How does a binder grip a helical surface where charged side chains crowd around small hydrophobic patches? Arginines and carboxylates give up their water reluctantly and need polar partners in exchange, while the leucines and valines between them call for close nonpolar packing. That is the problem posed by this site on a TolC family protein from Bordetella pertussis, of which our sequence may be a single domain.

The target: MRSYLNLQNAFAQREVLQRVLSQRAEVVDLTRGRKAAGLDTEVEVKQAESSLAAGRVELTRNETTIAQLRNQVAALAGAGPVRGQALAPVALT

The starting binder, a nanobody: QVQLVESGGGLVQAGGSLRLSCAASGRTLSYSTMAWFRQAPGKEREFVAAVDWEGSTNYADSVKGRFTISRDNAKNTVFLQMNSLKPEDTAVYYCAADYPGGASSGDYWYSYWGQGTQVTVSS

Co-folded model of the target and the binder:
Amino acid sequence: MRSYLNLQNAFAQREVLQRVLSQRAEVVDLTRGRKAAGLDTEVEVKQAESSLAAGRVELTRNETTIAQLRNQVAALAGAGPVRGQALAPVALT
Amino acid sequence: QVQLVESGGGLVQAGGSLRLSCAASGRTLSYSTMAWFRQAPGKEREFVAAVDWEGSTNYADSVKGRFTISRDNAKNTVFLQMNSLKPEDTAVYYCAADYPGGASSGDYWYSYWGQGTQVTVSS
């Protein structure tokens, strides 16, 4: 039971990380447009790109955690032919 | 809110070609991973192809060399060019998106899904 809750929490964290990445991607687009208009320099673009890349690293770590938790939950559910493939996040509406 | 709408499905003879499109609304796809999945009657949904925001692609072995996934970020659209179609390719094809992610084959990575478009390949 606790492993299943940890899996759901990891998926919830993924959603948060994805929203942050979306925001950082928008900043990259904005700074690229501002540079093209002469309002920002290459420094601002590179800083925005670096922030996006750092967020992608965080998402990758979270995805690794989810994969490990899916395997852990599947092992606890037993040896049947149906395993972790059926494990998906609960929809939050 | 993101909506994905597939188009381009239809009936085609074996050996023919089709090009599927998936248009997104509500959010740009520039930093997304886009994928196509398919589901034939009585079968589980299976991965077809994915392309990440850097252009890296991944294909199922059954379609490699025949299908090409591509994206046009200016039009907020992803495409699947399907050549040398076989009756085994008959299925409902689904577009899926994730923000951001790798060109992954697992359906559980994708948060947004279209309603699907039917592709039927006659022998």

Residues are numbered sequentially along each chain, without an antibody numbering scheme. Every structure and binding effect here is a computed prediction, not a measurement. Each candidate mutates the working design, the best binder so far, and is compared with it.

## Candidate 1: E54R

What happens if we reverse a charge in CDR2? The starting design has no reliable placement on the target, so we cannot say what its Glu54 touches. With E54R, predicted binding is reduced. The placement stays uncertain, leaving no contacts to explain the loss, though extra positive charge may be a poor match for an arginine-rich site.

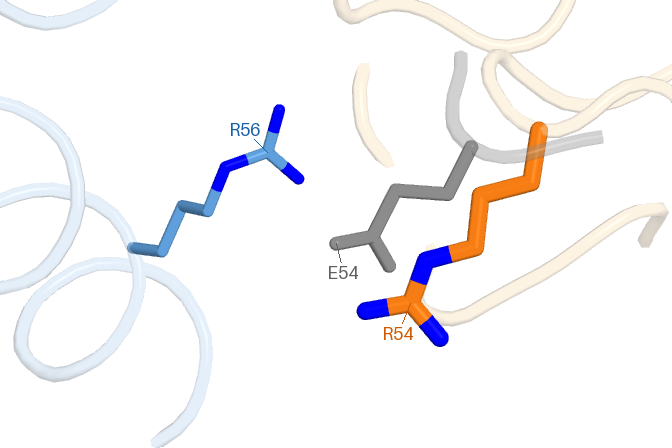
E54R near target Arg56, with the old side chain in gray, the new one in orange and target residues in blue. Throughout, dashed lines are the polar contacts of just the one model drawn; the text counts only contacts that most of the models share.

## Candidate 2: G101A

What does one methyl group do in CDR3? G101A adds it to Gly101, whose partners are likewise unknown. The candidate is inferior by the score. It too lacks a dependable pose, so the structure offers no reason.

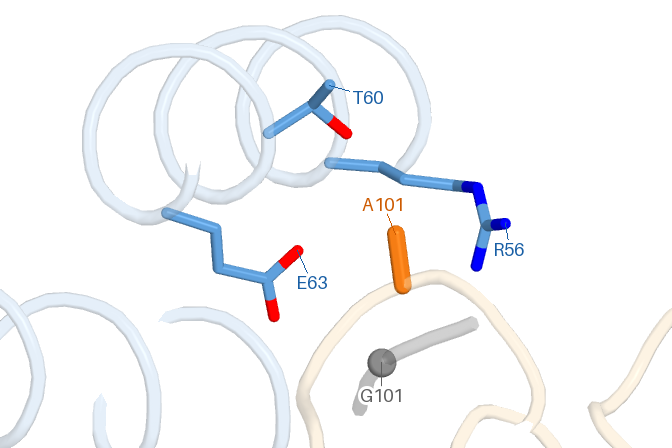
G101A with target Arg56, Thr60 and Glu63.

## Candidate 3: P100M

And if we exchange the rigid proline next door for a flexible methionine? Pro100 has no contacts we can trust. P100M is predicted to bind far better and becomes the working design.

A credible pose now appears, yet Met100 only grazes target Arg14, Arg56, Leu59 and Glu63. The benefit may be indirect: removing the proline ring could let CDR3 take a shape that fits the helices.

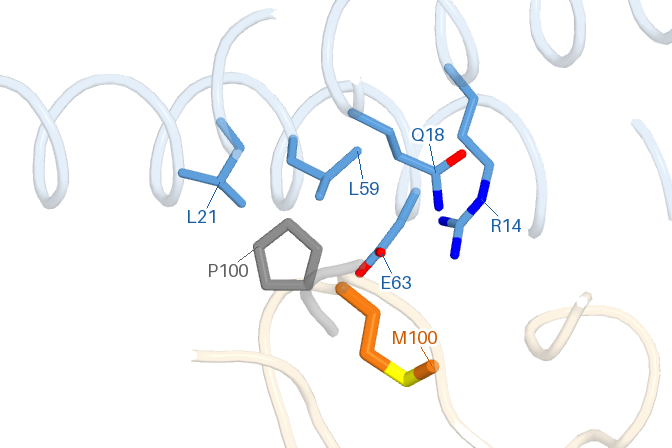
P100M with target Arg14, Gln18, Leu21, Leu59 and Glu63.

## Candidate 4: Y31H

Can a smaller ring stand in for a CDR1 tyrosine? Y31H replaces Tyr31, which packs against target Ala25, Val28, Asp29 and Leu52 and hydrogen-bonds to Asp29 and Arg32. Predicted binding is sharply reduced. The pose becomes unreliable, perhaps because histidine cannot both cover the hydrophobic patch and reach its charged rim.

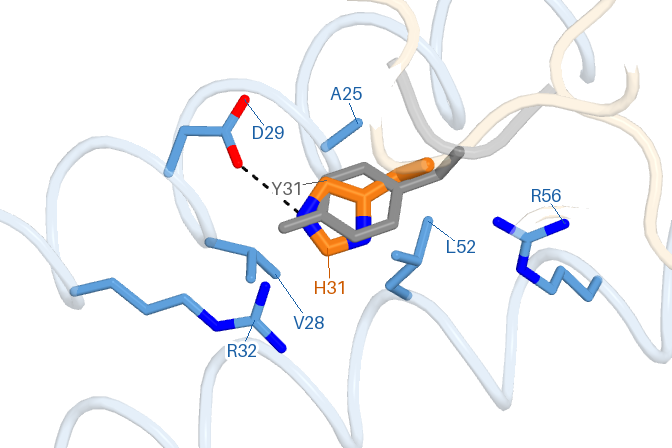
Y31H with target Ala25, Val28, Asp29, Arg32 and Leu52.

## Candidate 5: G101S

How does a small polar side chain fare at position 101? The binder's Gly101 now makes a backbone hydrogen bond to target Glu63. G101S is far inferior by the score. Serine keeps that bond, but the binder's Tyr31 loses its bond to target Asp29, suggesting that a disturbance in CDR3 can travel to CDR1.

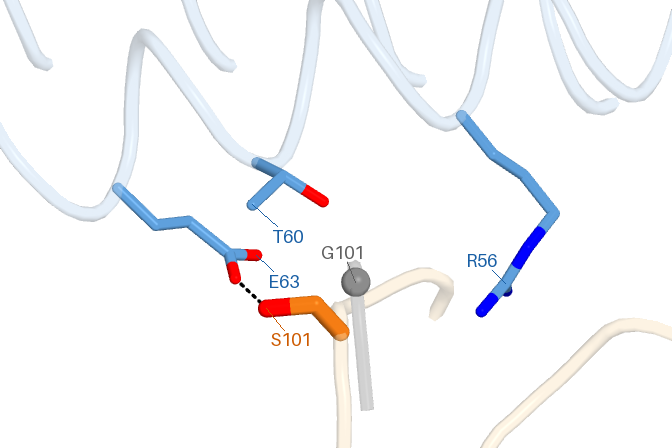
G101S beside target Arg56, Thr60 and Glu63.

## Candidate 6: Y99I

Will a branched aliphatic side chain serve in place of a CDR3 aromatic? Y99I alters Tyr99, which rests on target Leu21 and Ser22 while its backbone hydrogen-bonds to Arg14 and Gln18. The candidate is predicted to bind much worse. No trustworthy pose remains, so the flat ring may help seat this stretch of backbone.

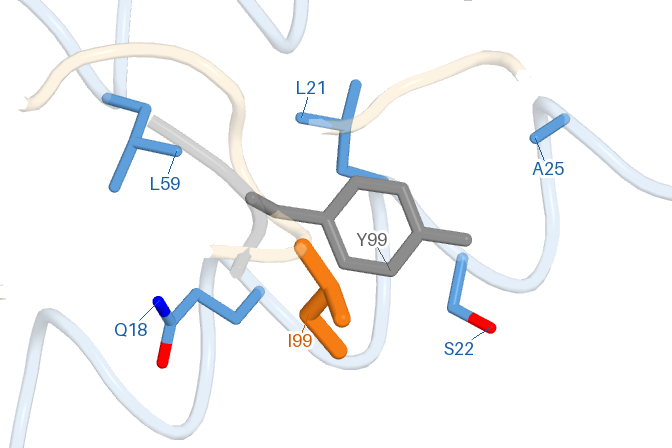
Y99I, overlaid on the earlier design's pose, with target Gln18, Leu21 and Ser22.

## Candidate 7: W109L

What if we shrink the tryptophan farther along CDR3? Trp109 packs against target Arg14, Glu63 and Ile66, with a backbone hydrogen bond to Arg14. W109L is predicted to improve binding and joins P100M in the working design.

Leu109 retains the contacts with Arg14 and Glu63, and the binder's Tyr108 takes over the packing on Ile66. The binder's Trp53 lets go of target Arg56. Plausibly, the smaller side chain gives its neighbor room to settle.

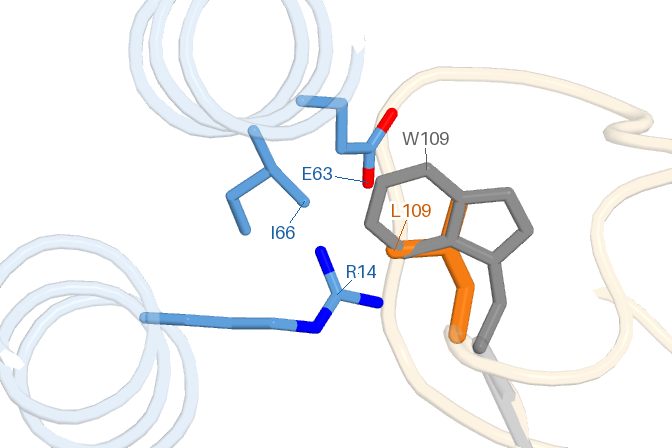
W109L with target Arg14, Glu63 and Ile66.

## Candidate 8: R27S

How much does a long, charged CDR1 side chain matter? R27S shortens Arg27, which hydrogen-bonds to target Ser22. It is predicted to impair binding severely.

Ser27 makes no lasting contact. The binder's Asp98 gains a salt bridge to target Arg14, among other new contacts, but its Tyr99 and Gly101 lose their backbone bonds to Arg14 and Glu63. Arginine's reach may help keep the whole binder aligned.

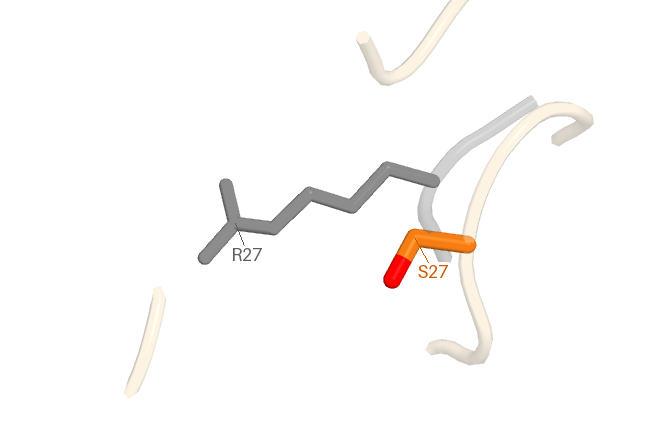
R27S, with the old binder overlaid on the new pose and no target residue near enough to draw.

## Candidate 9: G101L

What would a hydrophobic side chain do where the binder's Gly101 bonds through its backbone to target Glu63? With G101L, predicted binding is greatly reduced. The model can no longer place the binder with confidence, as we might expect if the loop lies too close to the helix to admit leucine.

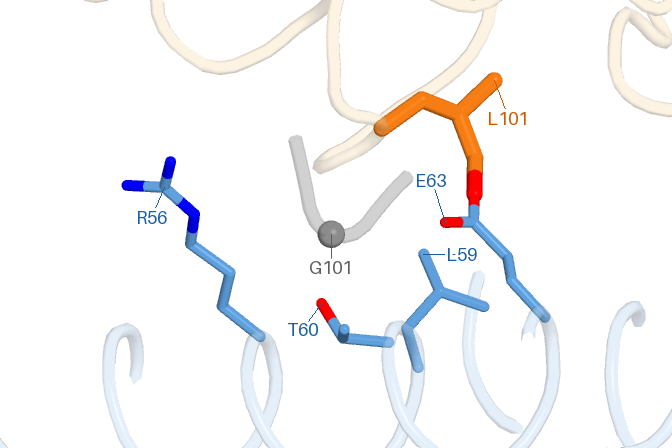
G101L with target Arg56, Leu59, Thr60 and Glu63.

## Candidate 10: S32Y

What comes of enlarging a residue with no stable target contact? S32Y puts a ring on the binder's Ser32, in CDR1. The candidate is inferior by the score.

Tyr32 finds no steady partner either, and neighboring Tyr31 loses its hold on target Val28, Arg32 and Leu52. The binder's Asp98 pairs with target Arg14 but also nears the like charge of Glu63. The added bulk probably displaces its neighbors.

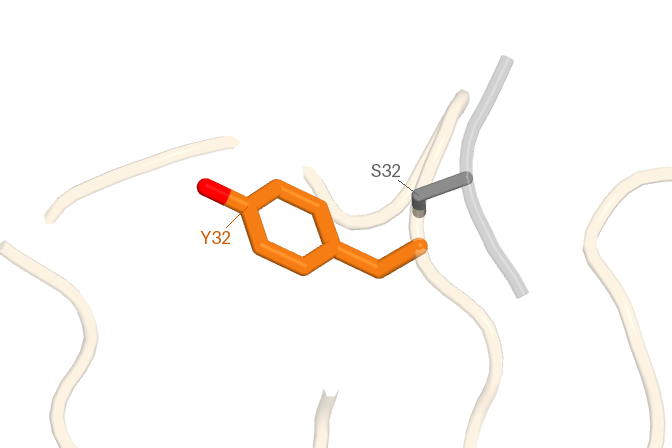
S32Y, with no target residue close enough to be shown.

## Candidate 11: Y99F

Does the hydroxyl of the binder's Tyr99 count? Y99F removes it from a residue that now packs on target Gln18, Leu21 and Ser22 and bonds through its backbone to Arg14 and Gln18. This candidate is predicted to bind worse.

Phe99 preserves everything except the packing on Gln18. The ring seems to do much of the work, with the hydroxyl perhaps refining its position.

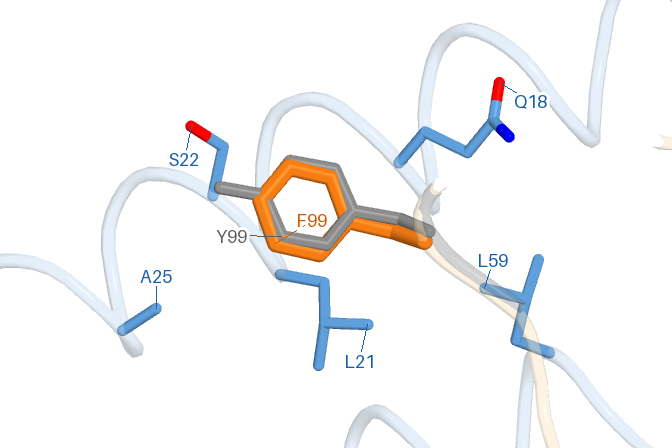
Y99F with target Gln18, Leu21 and Ser22.

## Candidate 12: G101S

Does serine behave differently now that the binder carries Leu109? G101S again replaces the glycine whose backbone bonds to target Glu63. It is far inferior by the score.

Ser101 keeps that bond, adds another to Glu63 and packs on target Thr60, while the binder's Tyr31 stops packing on target Asp29. The local gains do not explain the result; the loop may need a backbone conformation that favors glycine.

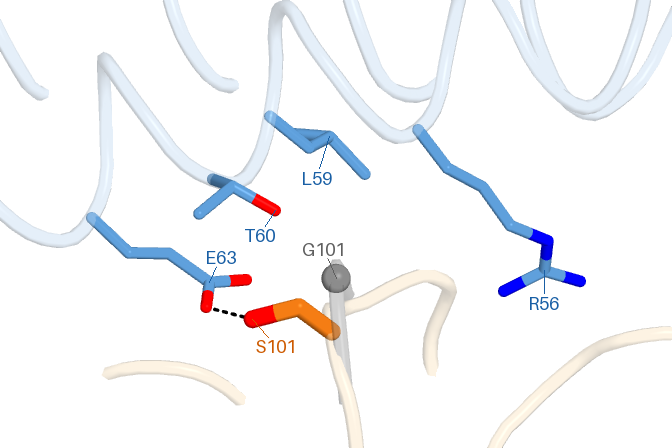
G101S in the Leu109 design, with target Thr60 and Glu63.

## Candidate 13: G101A

What about alanine in this newer background? G101A makes the smallest possible addition to the binder's Gly101, still bonded to target Glu63. Predicted binding is strongly reduced, and the pose is no longer dependable. Since alanine, serine and leucine all fare badly, either tight space or glycine's backbone freedom is the likely constraint.

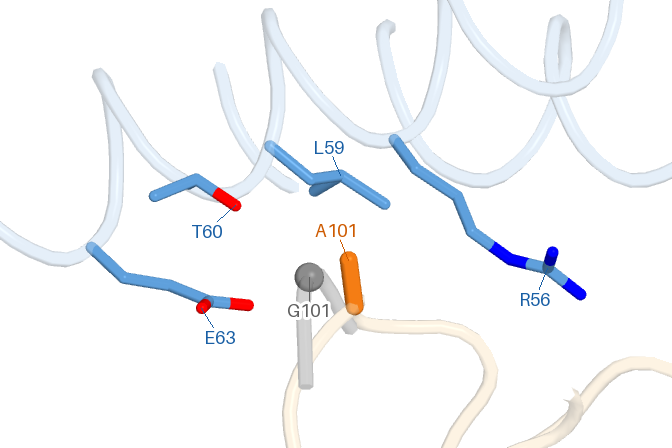
G101A, superimposed on the earlier design's pose, with target Arg56, Leu59, Thr60 and Glu63.

## Candidate 14: Y99Q

Could a flexible amide suit the partly polar surface of target Gln18, Leu21 and Ser22, where the binder's Tyr99 packs? Y99Q is predicted to impair binding greatly.

Gln99 merely brushes Gln18 and Ser22, the pose moves, and the binder's Gly101 loses its bond to target Glu63. Together with isoleucine and phenylalanine, this points to a need for an aromatic ring here.

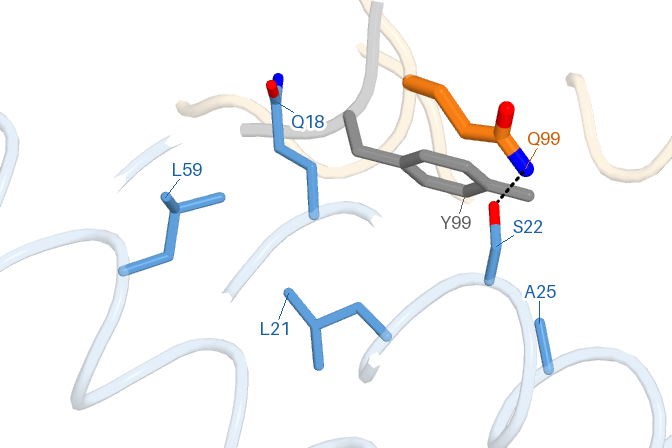
Y99Q with target Gln18, Leu21 and Ser22.

## Candidate 15: Y108N

What follows if a small polar residue replaces Tyr108? This CDR3 residue packs against target Phe11, Ile66 and Arg70. Y108N is predicted to bind far worse.

Asn108 only skims target Arg14, Arg70 and Pro89, and the binder's Tyr99 loses its backbone bond to Arg14. Asparagine is probably too short and polar to cover the hydrophobic patch.

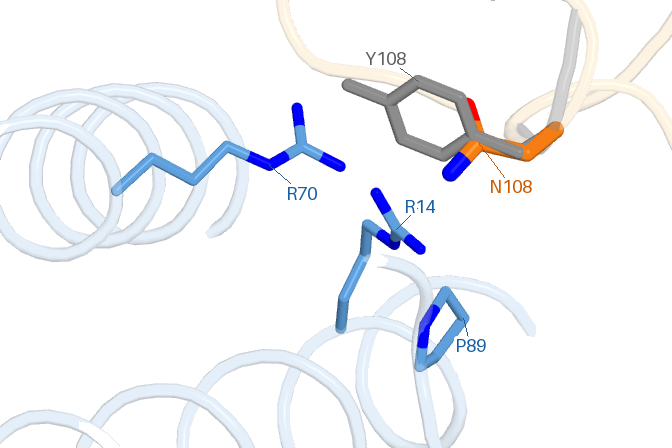
Y108N, with the old binder overlaid on the new pose, beside target Arg14, Arg70 and Pro89.

## Candidate 16: M100I

Does shape matter for a residue in such light contact? M100I puts a branched side chain in place of the binder's Met100, which grazes target Arg14, Arg56, Leu59 and Glu63. Predicted binding is reduced.

Ile100 touches as lightly and no longer reaches Arg56. The contacts explain little, but isoleucine, like proline, may restrict the backbone more than methionine does.

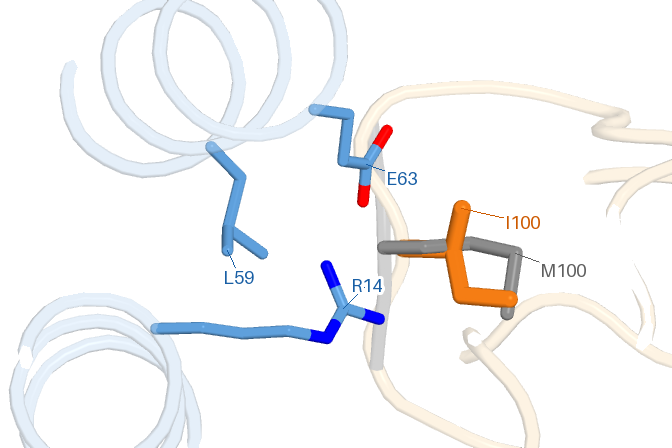
M100I with target Arg14, Leu59 and Glu63.

## Candidate 17: Y31K

How does a positive charge compare with a ring near target Asp29? Y31K replaces the binder's Tyr31, which covers target Ala25, Val28, Asp29 and Leu52, hydrogen-bonds to Asp29 and Arg32, and reaches Arg56 through its backbone. The candidate is far inferior by the score.

Lys31 forms a salt bridge with Asp29 but packs only on Ala25. The binder shifts, losing CDR3 backbone bonds to target Arg14 and Glu63. An ion pair apparently cannot replace the ring's broad fit.

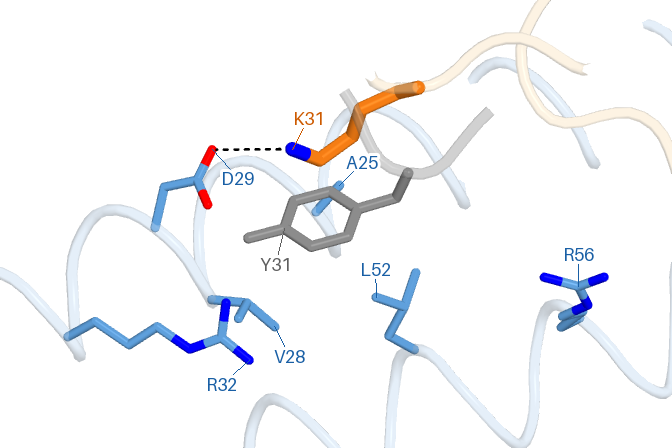
Y31K with target Ala25, Val28, Asp29, Arg32 and Leu52.

## Candidate 18: Y31Q

And a neutral hydrogen bonder? Y31Q changes the same tyrosine, with its packing from target Ala25 to Leu52 and its bonds to Asp29, Arg32 and Arg56. It is predicted to bind much worse.

Gln31 touches Ala25 and Leu52 and bonds to Arg56, but the pose slides and the binder's Tyr99 loses its backbone bonds to target Arg14 and Gln18. Like histidine and lysine, glutamine seems unable to supply both tyrosine's surface and its polar tip.

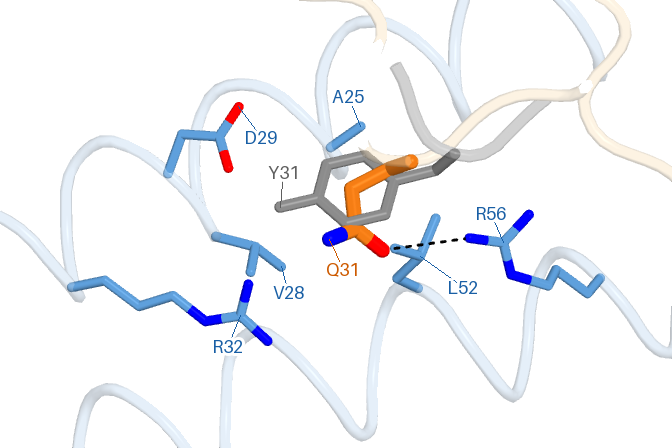
Y31Q with target Ala25, Asp29, Arg32, Leu52 and Arg56.

## Candidate 19: D107N

What does neutralizing a CDR3 aspartate do? D107N removes the charge of Asp107, which has no persistent target contact. Predicted binding is essentially unchanged, and we keep the aspartate. Asn107 finds no partner either, so this charge probably matters little to the interface.

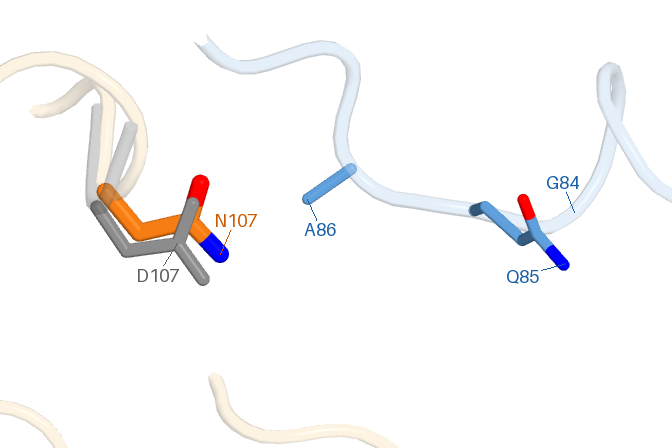
D107N with target Gly84, Gln85 and Ala86.

## What the target asks for

The best design carries P100M/W109L. It is predicted to bind far better than the start, with an interface modelled at moderate confidence.

Its sequence: QVQLVESGGGLVQAGGSLRLSCAASGRTLSYSTMAWFRQAPGKEREFVAAVDWEGSTNYADSVKGRFTISRDNAKNTVFLQMNSLKPEDTAVYYCAADYMGGASSGDYLYSYWGQGTQVTVSS

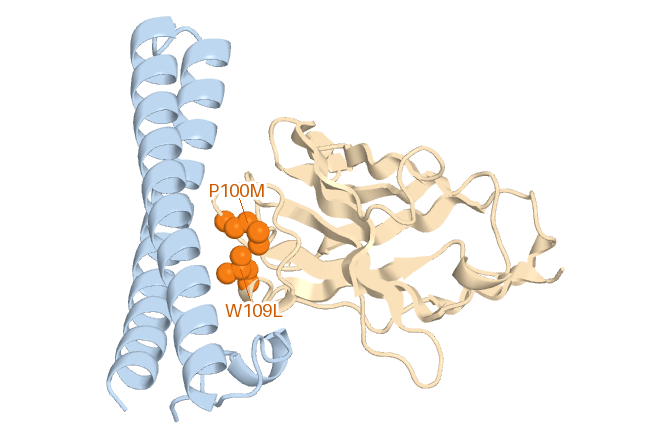
The whole final complex, with the target in pale blue, the binder in pale orange and the side chains that differ from the start as orange spheres.

The predictions favor aromatic rings on the target's hydrophobic patches: binder Tyr31 over Ala25, Val28 and Leu52, with hydrogen bonds to Asp29 and Arg32; Tyr99 over Gln18, Leu21 and Ser22; and Tyr108 against Phe11, Ile66 and Arg70.

They also favor a CDR3 whose backbone can bond to target Arg14, Gln18 and Glu63, with flexible methionine at 100, glycine at 101 and leucine in preference to tryptophan at 109. The binder's long Arg27 reaches target Ser22, and its Glu54 pairs with target Arg56. Binder Glu44 and Asp98 meet target Arg83 and Gln18, though neither is tested by mutation.

By these predictions, we should avoid any side chain at 101, bulk at 32, shortening at 27, charge reversal at 54, and trading an anchoring tyrosine for a polar residue, even one that makes a new hydrogen bond or salt bridge.